Side-chain replacements in a nanobody against a DUF3127 domain-containing protein

Target, a DUF3127 domain-containing protein from bacterial candidate phyla: MNYQGIVKFIGQKESIADGVDKQTIVLEENTDREFKGSLAVDFFRDKIQLLENVKVGDMVTVHLNTRCNESKNQPGRYFNSITCWRIESGAQSAPAQGSNDDLPF

Starting nanobody, numbered sequentially along the chain: EVQLVESGGGLVQAGGSLRLSCAASGFTVSDDDMGWYRQAPGKQRVVVASIDILGRIFYANSVKGRFTISRDNAKNTVYLQMNSLKPEDTAVYYCARFFLDGGKYLISWGQGTQVTVSS

A model of the two together, with the target as the first chain:
């Protein structure tokens, strides 16, 4: 799954365990509309390296893992997770050629 | 109950090989990102290798070309094949599971297995 948007926010890197970090960005629709859709995207561990040259205001295409997990403590409660495994500058042109080009992952 | 049980550690001479196993229970190893981390005495735990749910693999630079992570879904087990071992590979090796619960990204760790590489 791909999402294209403008980087609205780059969160601080946070440690979630010894040797394991997380960083979140928010992407916003590139539209003239007053109310723009947005998406929070998480980068875990080595994937944080994908953000090295990303700045607020950049247009990017993110390649996502979309997961849904039921809470063990609250059966029937489901939570979405949106994580990134590849990022590209600018708009994604035609559908990807099916290549899985891995960065330091 | 989730459990990760590492095995296969031990004492080996430099240049030798070991294969670590991480037997998992309470979840399916293909449903979560899995990894191997190591901690040398007095140092922080650091990544060695990881494999994500799509089978994409990461290696730390210090182990590229020498170590191989793999998953056997039928045995619910993750492996670390360690070749061309060096004294600097001496550490406690931990299996890690990365999962989501209630929208939080969490880590389960195994008990660790000692790997000692003598010169």
């Amino acid at each position: 799954m791909n999402y294209q948007g403008i980087v609205k926010f780059i969160g601080q890197k946070e440690s979630i365990a010894d040797g394991v970090d997380k960083q979140t960005i928010v992407l916003e629709e590139n539209t003239d509309r007053e109310f723009k859709g947005s998406l929070a995207v998480d980068f875990f561990r080595d994937k944080i390296q994908l953000l090295e040259n990303v700045k607020v205001g950049d247009m990017v295409t993110v390649h996502l893992n979309t997961r849904c997990n039921e809470s063990k403590n609250q059966p029937g409660r489901y939570f979405n997770s949106i994580t990134c495994w590849r990022i590209e500058s600018g708009a994604q042109s035609a559908p990807a050629q099916g290549s899985n080009d891995d960065l330091p992952f | 109950e989730v459990q990760l049980v590492e095995s296969g550690g031990g004492l080996v001479q430099a240049g030798g090989s070991l294969r670590l196993s991480c037997a998992a229970s309470g979840f399916t190893v293909s449903d979560d990102d899995m990894g191997w981390y190591r901690q040398a005495p007095g140092k922080q735990r650091v990544v060695v290798a990881s494999i994500d749910i799509l089978g994409r693999i990461f290696y730390a630079n210090s182990v590229k070309g020498r170590f191989t992570i793999s998953r056997d879904n039928a045995k619910n087990t993750v492996y670390l094949q360690m070749n061309s071992l060096k004294p600097e590979d001496t550490a406690v090796y931990y299996c890690a599971r990365f999962f989501l619960d209630g929208g939080k990204y969490l880590i389960s760790w195994g008990q660790g297995t000692q790997v000692t590489v003598s010169s």

All structures and binding outcomes described here were computed, and none was measured.

Variant 1. Binder aspartate 52, in CDR2, was changed to leucine. The aspartate had no steady contact with the target. With leucine introduced, the predicted complex was weaker than that of the parent, the starting design. The variant could not be placed reliably on the target, so contacts did not explain the loss.

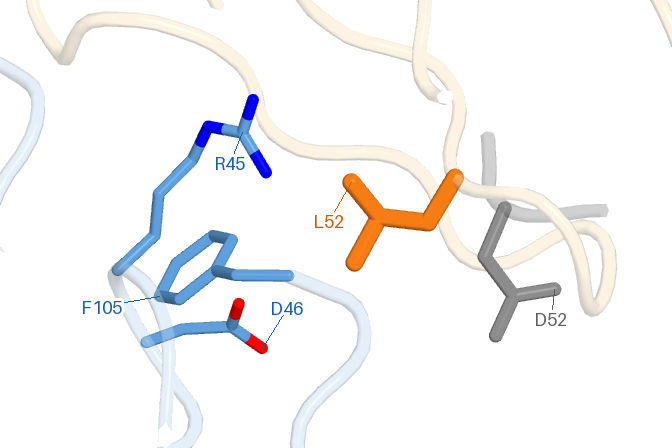
Aspartate 52 to leucine, with the old side chain gray, the new one orange, and target Arg45, Asp46 and Phe105 blue. Dashes in these pictures mark polar contacts in a single prediction; the text goes by what most predictions agree on, which may be fewer bonds.

Variant 2. In CDR1, binder aspartate 33 was changed to asparagine. Asp33 had rested against target Arg45 and formed a salt bridge with it. The variant's modelled association was disfavored relative to the parent. Its binding geometry was uncertain, but asparagine keeps roughly the shape of aspartate, so the missing negative charge was the likely cause.

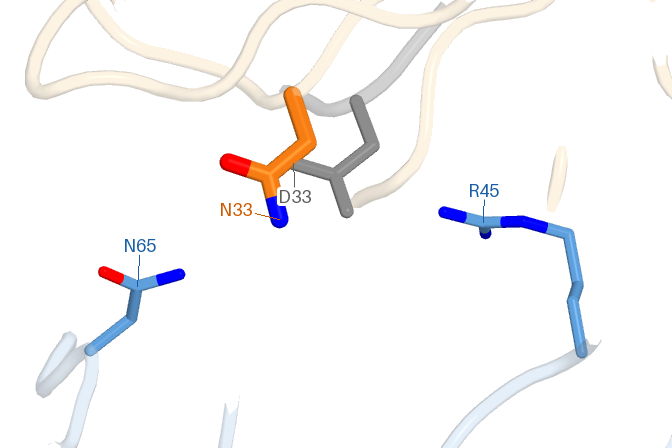
Aspartate 33 to asparagine, with target Arg45 and Asn65.

Variant 3. Binder aspartate 52, still without a steady partner, was changed to isoleucine. The predicted grip on the target loosened. No dependable pose emerged. Since leucine had also done poorly, the position seemed to prefer a carboxylate to a hydrocarbon, perhaps because of positive charge on the nearby target surface.

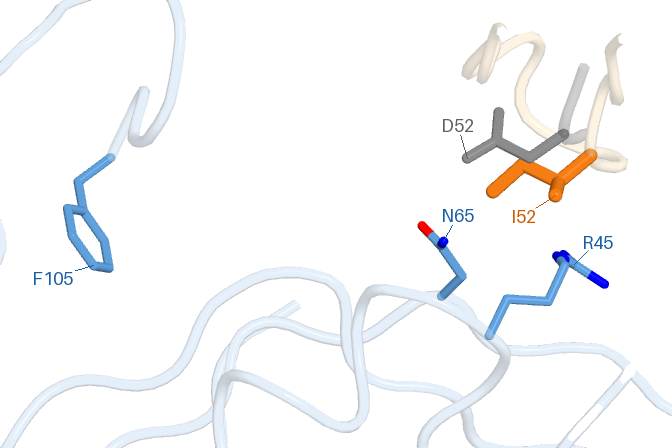
Aspartate 52 to isoleucine, with target Arg45, Asn65 and Phe105.

Variant 4. In CDR3, binder tyrosine 105 was changed to glutamate. The tyrosine had lain against target Ile16 and Phe44 and hydrogen-bonded to target Arg45. Once glutamate was introduced, the computed interaction weakened. The new contacts could not be assigned with confidence, though a charged side chain was probably a poor substitute for a ring beside hydrophobic residues.

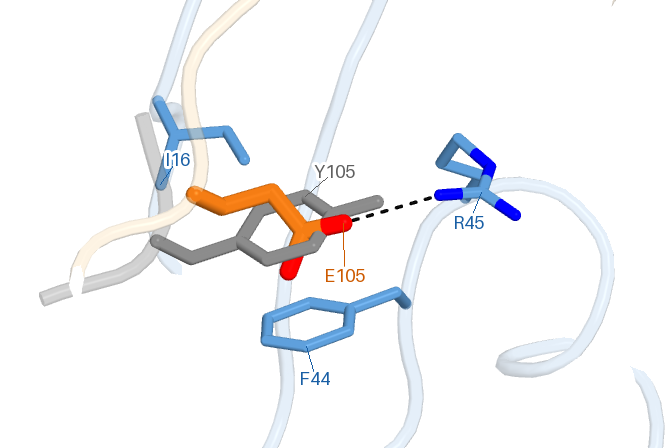
Tyrosine 105 to glutamate, with target Ile16, Phe44 and Arg45.

Variant 5. Binder arginine 56, a CDR2 residue lying against target Trp85 and Phe105, was changed to asparagine. The replacement neither helped nor hurt predicted binding, and the parent was kept. Asn56 only grazed target Lys47 and Trp85, and binder Ile107 lost contact with target Ile16. The arginine's packing apparently added little overall.

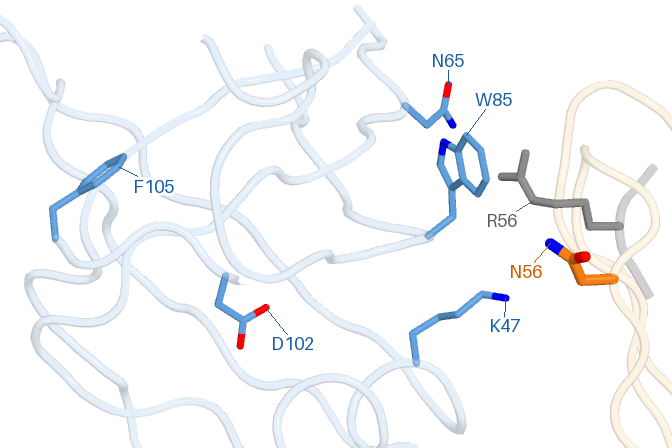
Arginine 56 to asparagine, with target Lys47, Asn65, Trp85, Asp102 and Phe105.

Variant 6. In CDR2, binder leucine 54 was changed to asparagine. The leucine had only brushed target Asn65 and Trp85. With asparagine in place, the predicted complex was tighter, and this variant became the parent. Asn54 hydrogen-bonded to target Asn65 and packed against Trp85. Binder Ser50 gained a hydrogen bond to target Asp46 and binder Ile53 met target Asn65, while binder Asp101 lost its bond to the backbone of target Lys72. A small polar residue may have let CDR2 sit better on this partly polar surface.

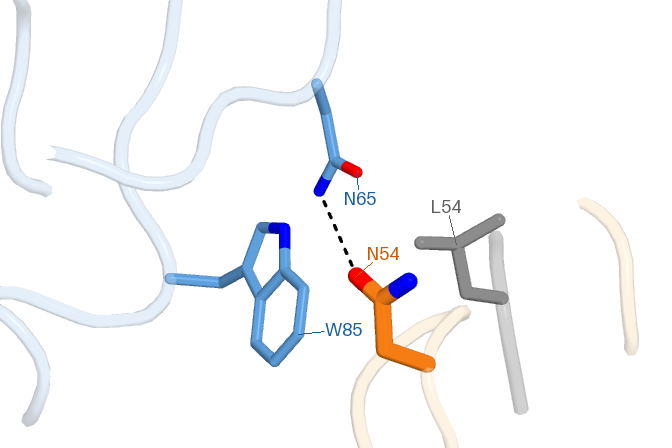
Leucine 54 to asparagine, with target Asn65 and Trp85.

Variant 7. In CDR3, binder leucine 100 was changed to glutamine. In the new parent, the leucine touched target Ser81 and its backbone hydrogen-bonded to target Asn69. The modelled association was on par with that of the parent, which was retained. Gln100 formed a hydrogen bond to target Ser81, apparently an even trade for the leucine's contacts.

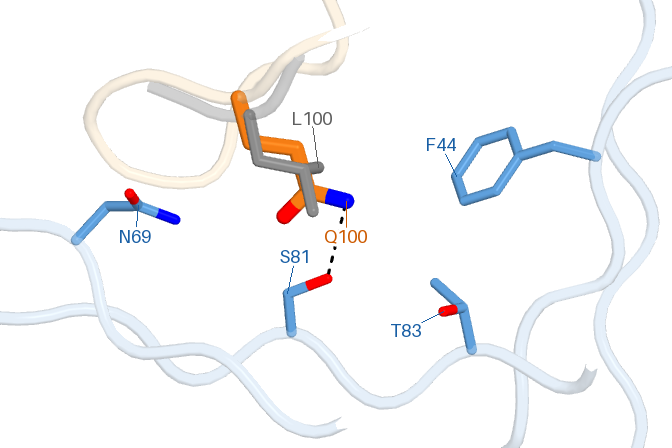
Leucine 100 to glutamine, with target Phe44, Asn69, Ser81 and Thr83.

Variant 8. Binder leucine 100, in contact with target Asn69 and Ser81, was next changed to tryptophan. The predicted grip tightened, and the replacement was carried forward alongside Asn54. Trp100 spread across target Phe44, Arg67, Asn69, Ser81 and Thr83. Binder Asp101 regained its hydrogen bond to the backbone of target Lys72, and the backbones of binder Gly102 and target Glu70 became hydrogen-bonded. The broad indole ring probably covered these target strands more fully than leucine or glutamine could, steadying the adjacent part of CDR3.

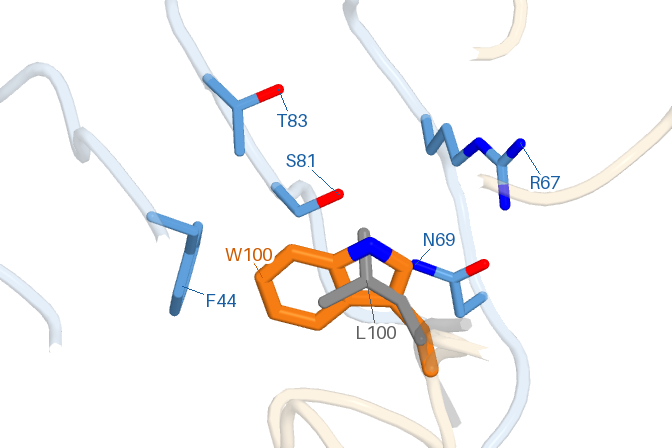
Leucine 100 to tryptophan, with target Phe44, Arg67, Asn69, Ser81 and Thr83.

Variant 9. Binder phenylalanine 98, which packed from CDR3 against target Val20 and Arg45, was changed to leucine. Once this was introduced, the computed interaction weakened greatly. No trustworthy arrangement of the complex was obtained. Hydrophobicity alone seemed insufficient here, and the reach and flat face of the ring may have been needed against the valine and arginine.

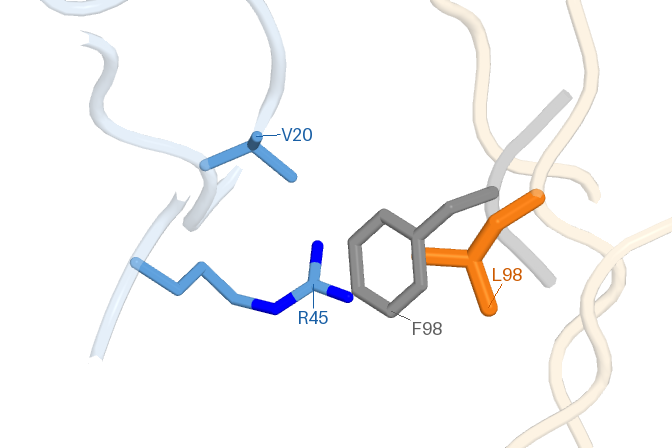
Phenylalanine 98 to leucine, with target Val20 and Arg45.

Variant 10. In CDR3, binder isoleucine 107 was changed to asparagine. The isoleucine had rested on target Val20. The replacement hurt predicted binding. Asn107 made only glancing contact with target Ala17 and Val20, and binder framework residue Tyr37 also came away from Val20. A polar amide probably disrupted the hydrophobic cluster around that valine.

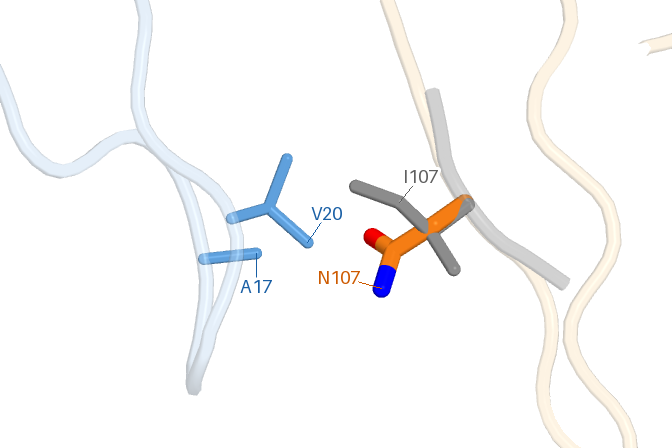
Isoleucine 107 to asparagine, with target Ala17 and Val20.

Variant 11. Binder glycine 103, a CDR3 residue that scarcely reached target Phe79, was changed to arginine. With arginine introduced, the predicted complex was weaker. Arg103 packed against Phe79 but brought its positive charge close to target Arg77. Binder Phe99 gained contact with target Arg67, and binder Trp100 gained hydrogen bonds to target Asp42 and Ser81 while leaving Asn69. Binder Phe98 lost target Val20, and binder Asp101 lost its bond to target Lys72. Repulsion and the rearranged loop plausibly outweighed the gains.

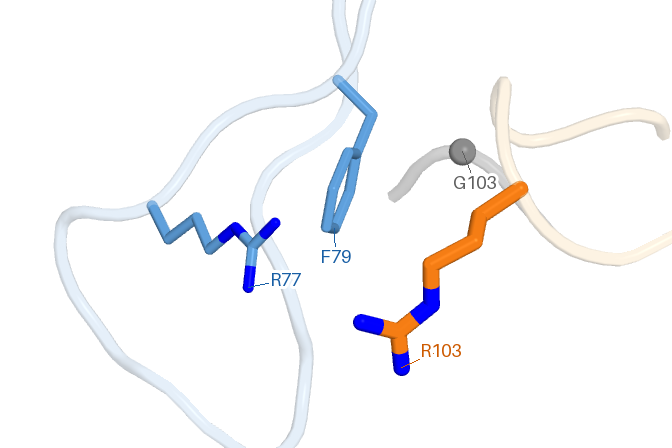
Glycine 103 to arginine, with target Arg77 and Phe79.

Variant 12. In CDR2, binder phenylalanine 58 was changed to lysine. Its ring had lain against target Asp46 and Gln49, both in a helix. The modelled association was strongly disfavored relative to the parent. Lys58 hardly engaged Asp46 despite their opposite charges, and the binder shifted. Its Tyr37 moved from target Val20 to Ala17 and Asp18, its Asp33 stopped packing against target Arg45, and its Ser50 lost the bond to target Asp46. The ring appeared to help hold the whole binder in position.

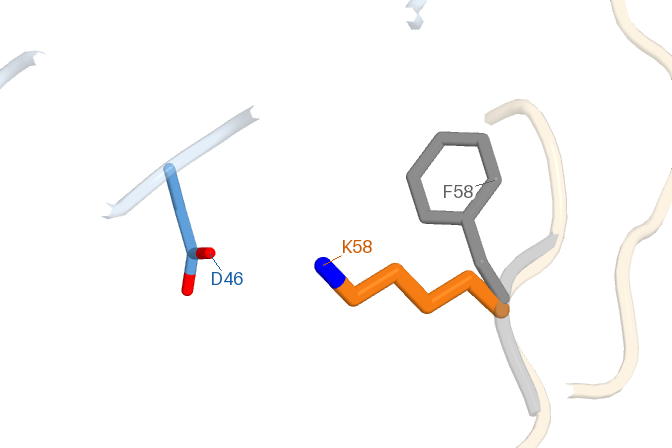
Phenylalanine 58 to lysine, with target Asp46 and the parent superimposed on the new pose.

Variant 13. Binder tyrosine 105 was changed to leucine. The tyrosine had kept its packing against target Ile16 and Phe44 and its hydrogen bond to target Arg45. The variant's predicted grip loosened. Leu105 preserved the packing but could not make the bond. Binder Ile107 gained contact with target Ile16 and binder Arg56 moved away from target Arg86, while binder Asp52 lost a salt bridge that it had by now formed with target Lys47. Together with the glutamate result, this suggested that position 105 needed both a nonpolar body and a polar tip.

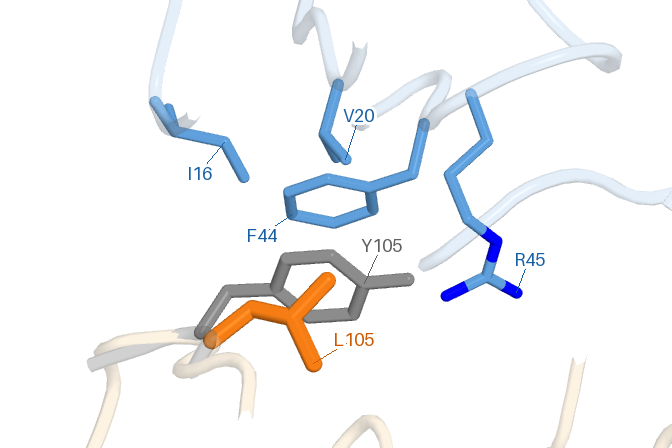
Tyrosine 105 to leucine, with target Ile16, Val20, Phe44 and Arg45.

Variant 14. In CDR1, binder aspartate 31 was changed to glutamate. Asp31 had hydrogen-bonded through its backbone to target Arg67. After the replacement, the computed interaction persisted essentially unaltered, and the parent was kept. Glu31 only skimmed Arg67, which suggested that neither the bond nor the length of the acidic side chain mattered much.

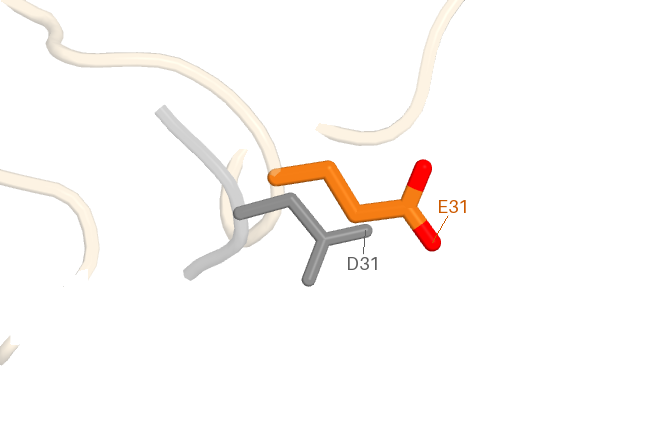
Aspartate 31 to glutamate, with no target residue near enough to be drawn.

Variant 15. Binder aspartate 52, salt-bridged to target Lys47 in this parent, was changed to alanine. This hurt predicted binding severely. Ala52 made no lasting contact, and the losses spread along CDR2: binder Ser50 and Asn54 lost their hydrogen bonds to target Asp46 and Asn65, respectively, and binder Arg56 left target Trp85. With small and large nonpolar residues both faring poorly, the carboxylate itself was probably what counted.

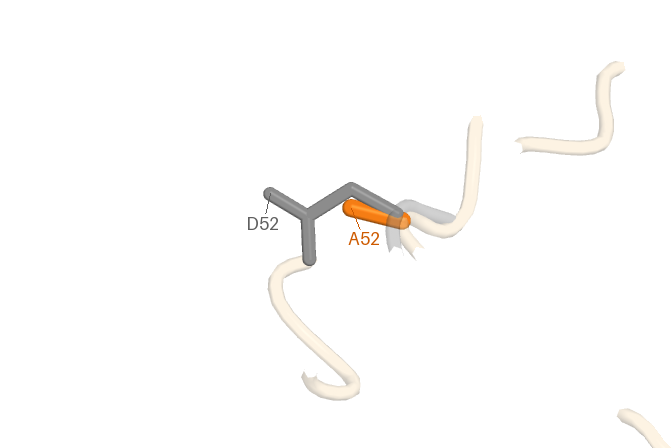
Aspartate 52 to alanine, with the parent superimposed on the new pose and no target residue near enough to be drawn.

Variant 16. In CDR3, binder aspartate 101 was changed to tyrosine. The aspartate had leaned against target Lys72 and hydrogen-bonded to its backbone. With tyrosine introduced, the predicted complex was far weaker. Tyr101 still touched Lys72, but the hydrogen bond disappeared, as did the backbone bond between binder Gly102 and target Glu70. A short hydrogen-bond acceptor likely fastened CDR3 to this target loop in a way the bulky ring could not.

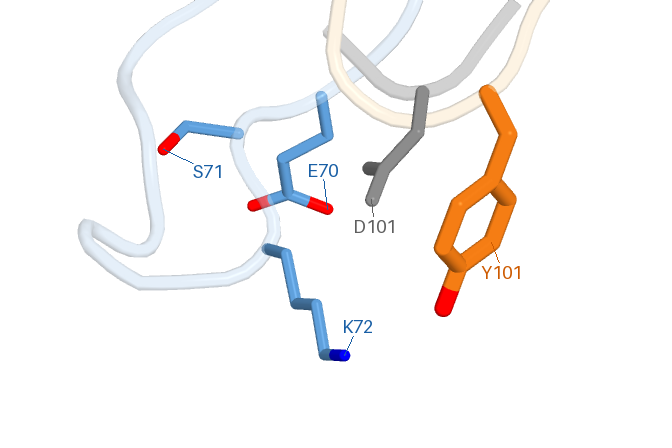
Aspartate 101 to tyrosine, with target Glu70, Ser71 and Lys72.

Variant 17. Binder arginine 56 was again changed to asparagine, this time in the parent carrying Asn54 and Trp100. Here the arginine lay against target Trp85, close to the like charge of target Arg86. The modelled association was on par with the parent, and the replacement was not carried forward. Asn56 made only faint contact with target Lys47 and Trp85. Relief from repulsion may have offset the lost packing, although the earlier neutral result suggested that the position simply contributed little.

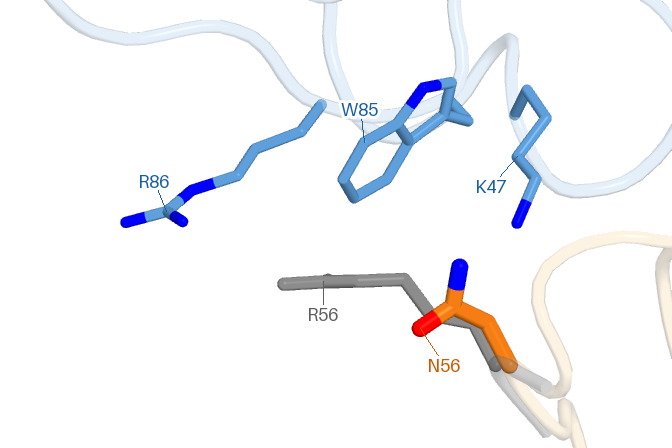
Arginine 56 to asparagine, with target Lys47, Trp85 and Arg86.

Variant 18. Binder asparagine 54 was changed to aspartate. The asparagine had hydrogen-bonded to target Asn65 and rested against target Trp85. The predicted grip tightened, and this variant became the parent. Asp54 only brushed Asn65, so its own contacts did not explain the gain. Elsewhere, binder Asp52 added a salt bridge to target Arg45, binder Ile107 reached target Ile16, and binder Arg56 no longer sat near target Arg86, though binder Ser50 lost its bond to target Asp46. The extra negative charge may have suited this largely basic site and helped CDR2 resettle.

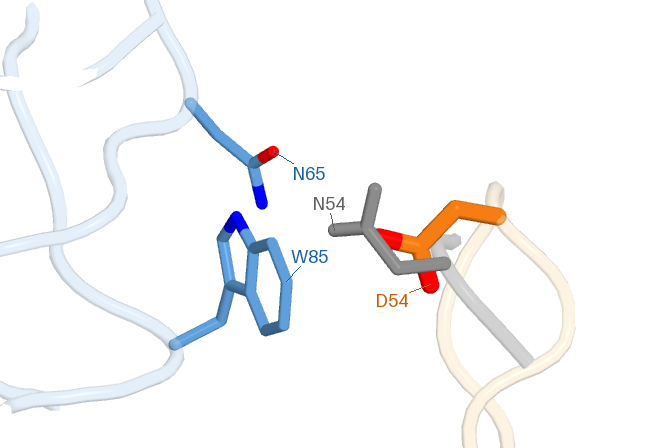
Asparagine 54 to aspartate, with target Asn65 and Trp85.

Variant 19. Binder tryptophan 100 was changed to serine. The indole had covered target Phe44, Arg67, Asn69, Ser81 and Thr83. Once serine was introduced, the computed interaction weakened sharply. Ser100 scarcely reached Asn69 and Ser81. Surface coverage was the likeliest explanation, since the mid-sized leucine and glutamine had performed alike despite their different polarity, and only tryptophan had improved on them.

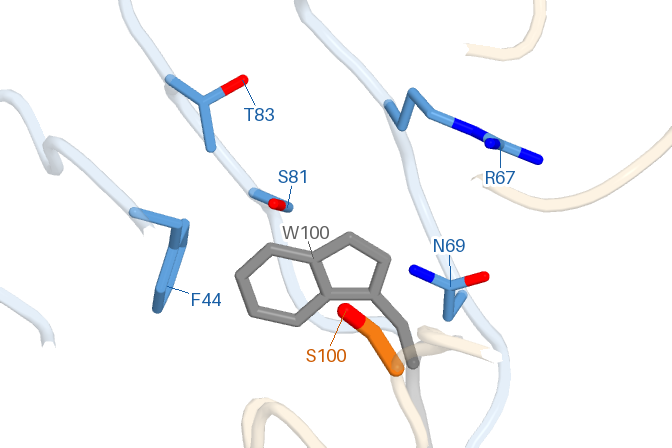
Tryptophan 100 to serine, with target Phe44, Arg67, Asn69, Ser81 and Thr83.

The best design overall was variant 18, which differed from the start by leucine 54 to aspartate and leucine 100 to tryptophan. It was predicted to bind far better than the starting nanobody, and its interface was modelled with confidence.

Final sequence: EVQLVESGGGLVQAGGSLRLSCAASGFTVSDDDMGWYRQAPGKQRVVVASIDIDGRIFYANSVKGRFTISRDNAKNTVYLQMNSLKPEDTAVYYCARFFWDGGKYLISWGQGTQVTVSS

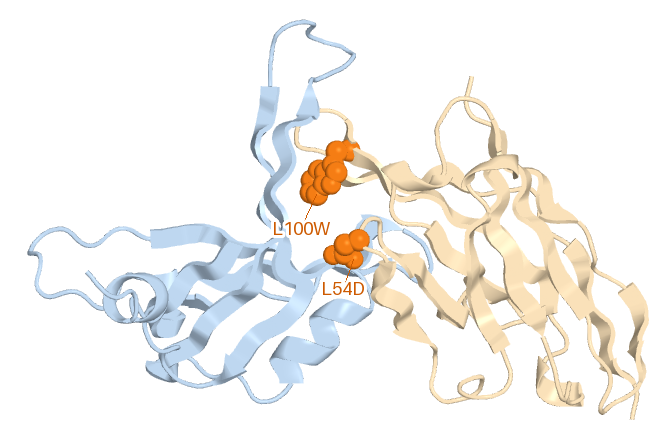
The final complex, with the target pale blue, the binder pale orange, and side chains that differ from the start as orange spheres.

Against this target, the predictions favored aromatic side chains in the binder's CDR3: Trp100 across the target strands around Phe44 and Ser81, Phe98 against target Val20 and Arg45, and Tyr105 against target Ile16 and Phe44 with a hydrogen bond to target Arg45. They also favored the ring of binder Phe58 against target Asp46 and Gln49, and a hydrophobic Ile107, which joined framework Tyr37 and Trp109 around target Val20.

Among polar residues, the predictions favored short acidic side chains on the binder. Asp33 paired with target Arg45, Asp52 with target Arg45 and Lys47, and Asp101 with the backbone of target Lys72, while aspartate was preferred at position 54 despite little direct contact. Binder positions 31 and 56 tolerated the replacements tried. The predictions argued against removing those key carboxylates, exchanging the rings for smaller or charged side chains, making position 107 polar, or placing a positive charge at position 103 beside target Arg77.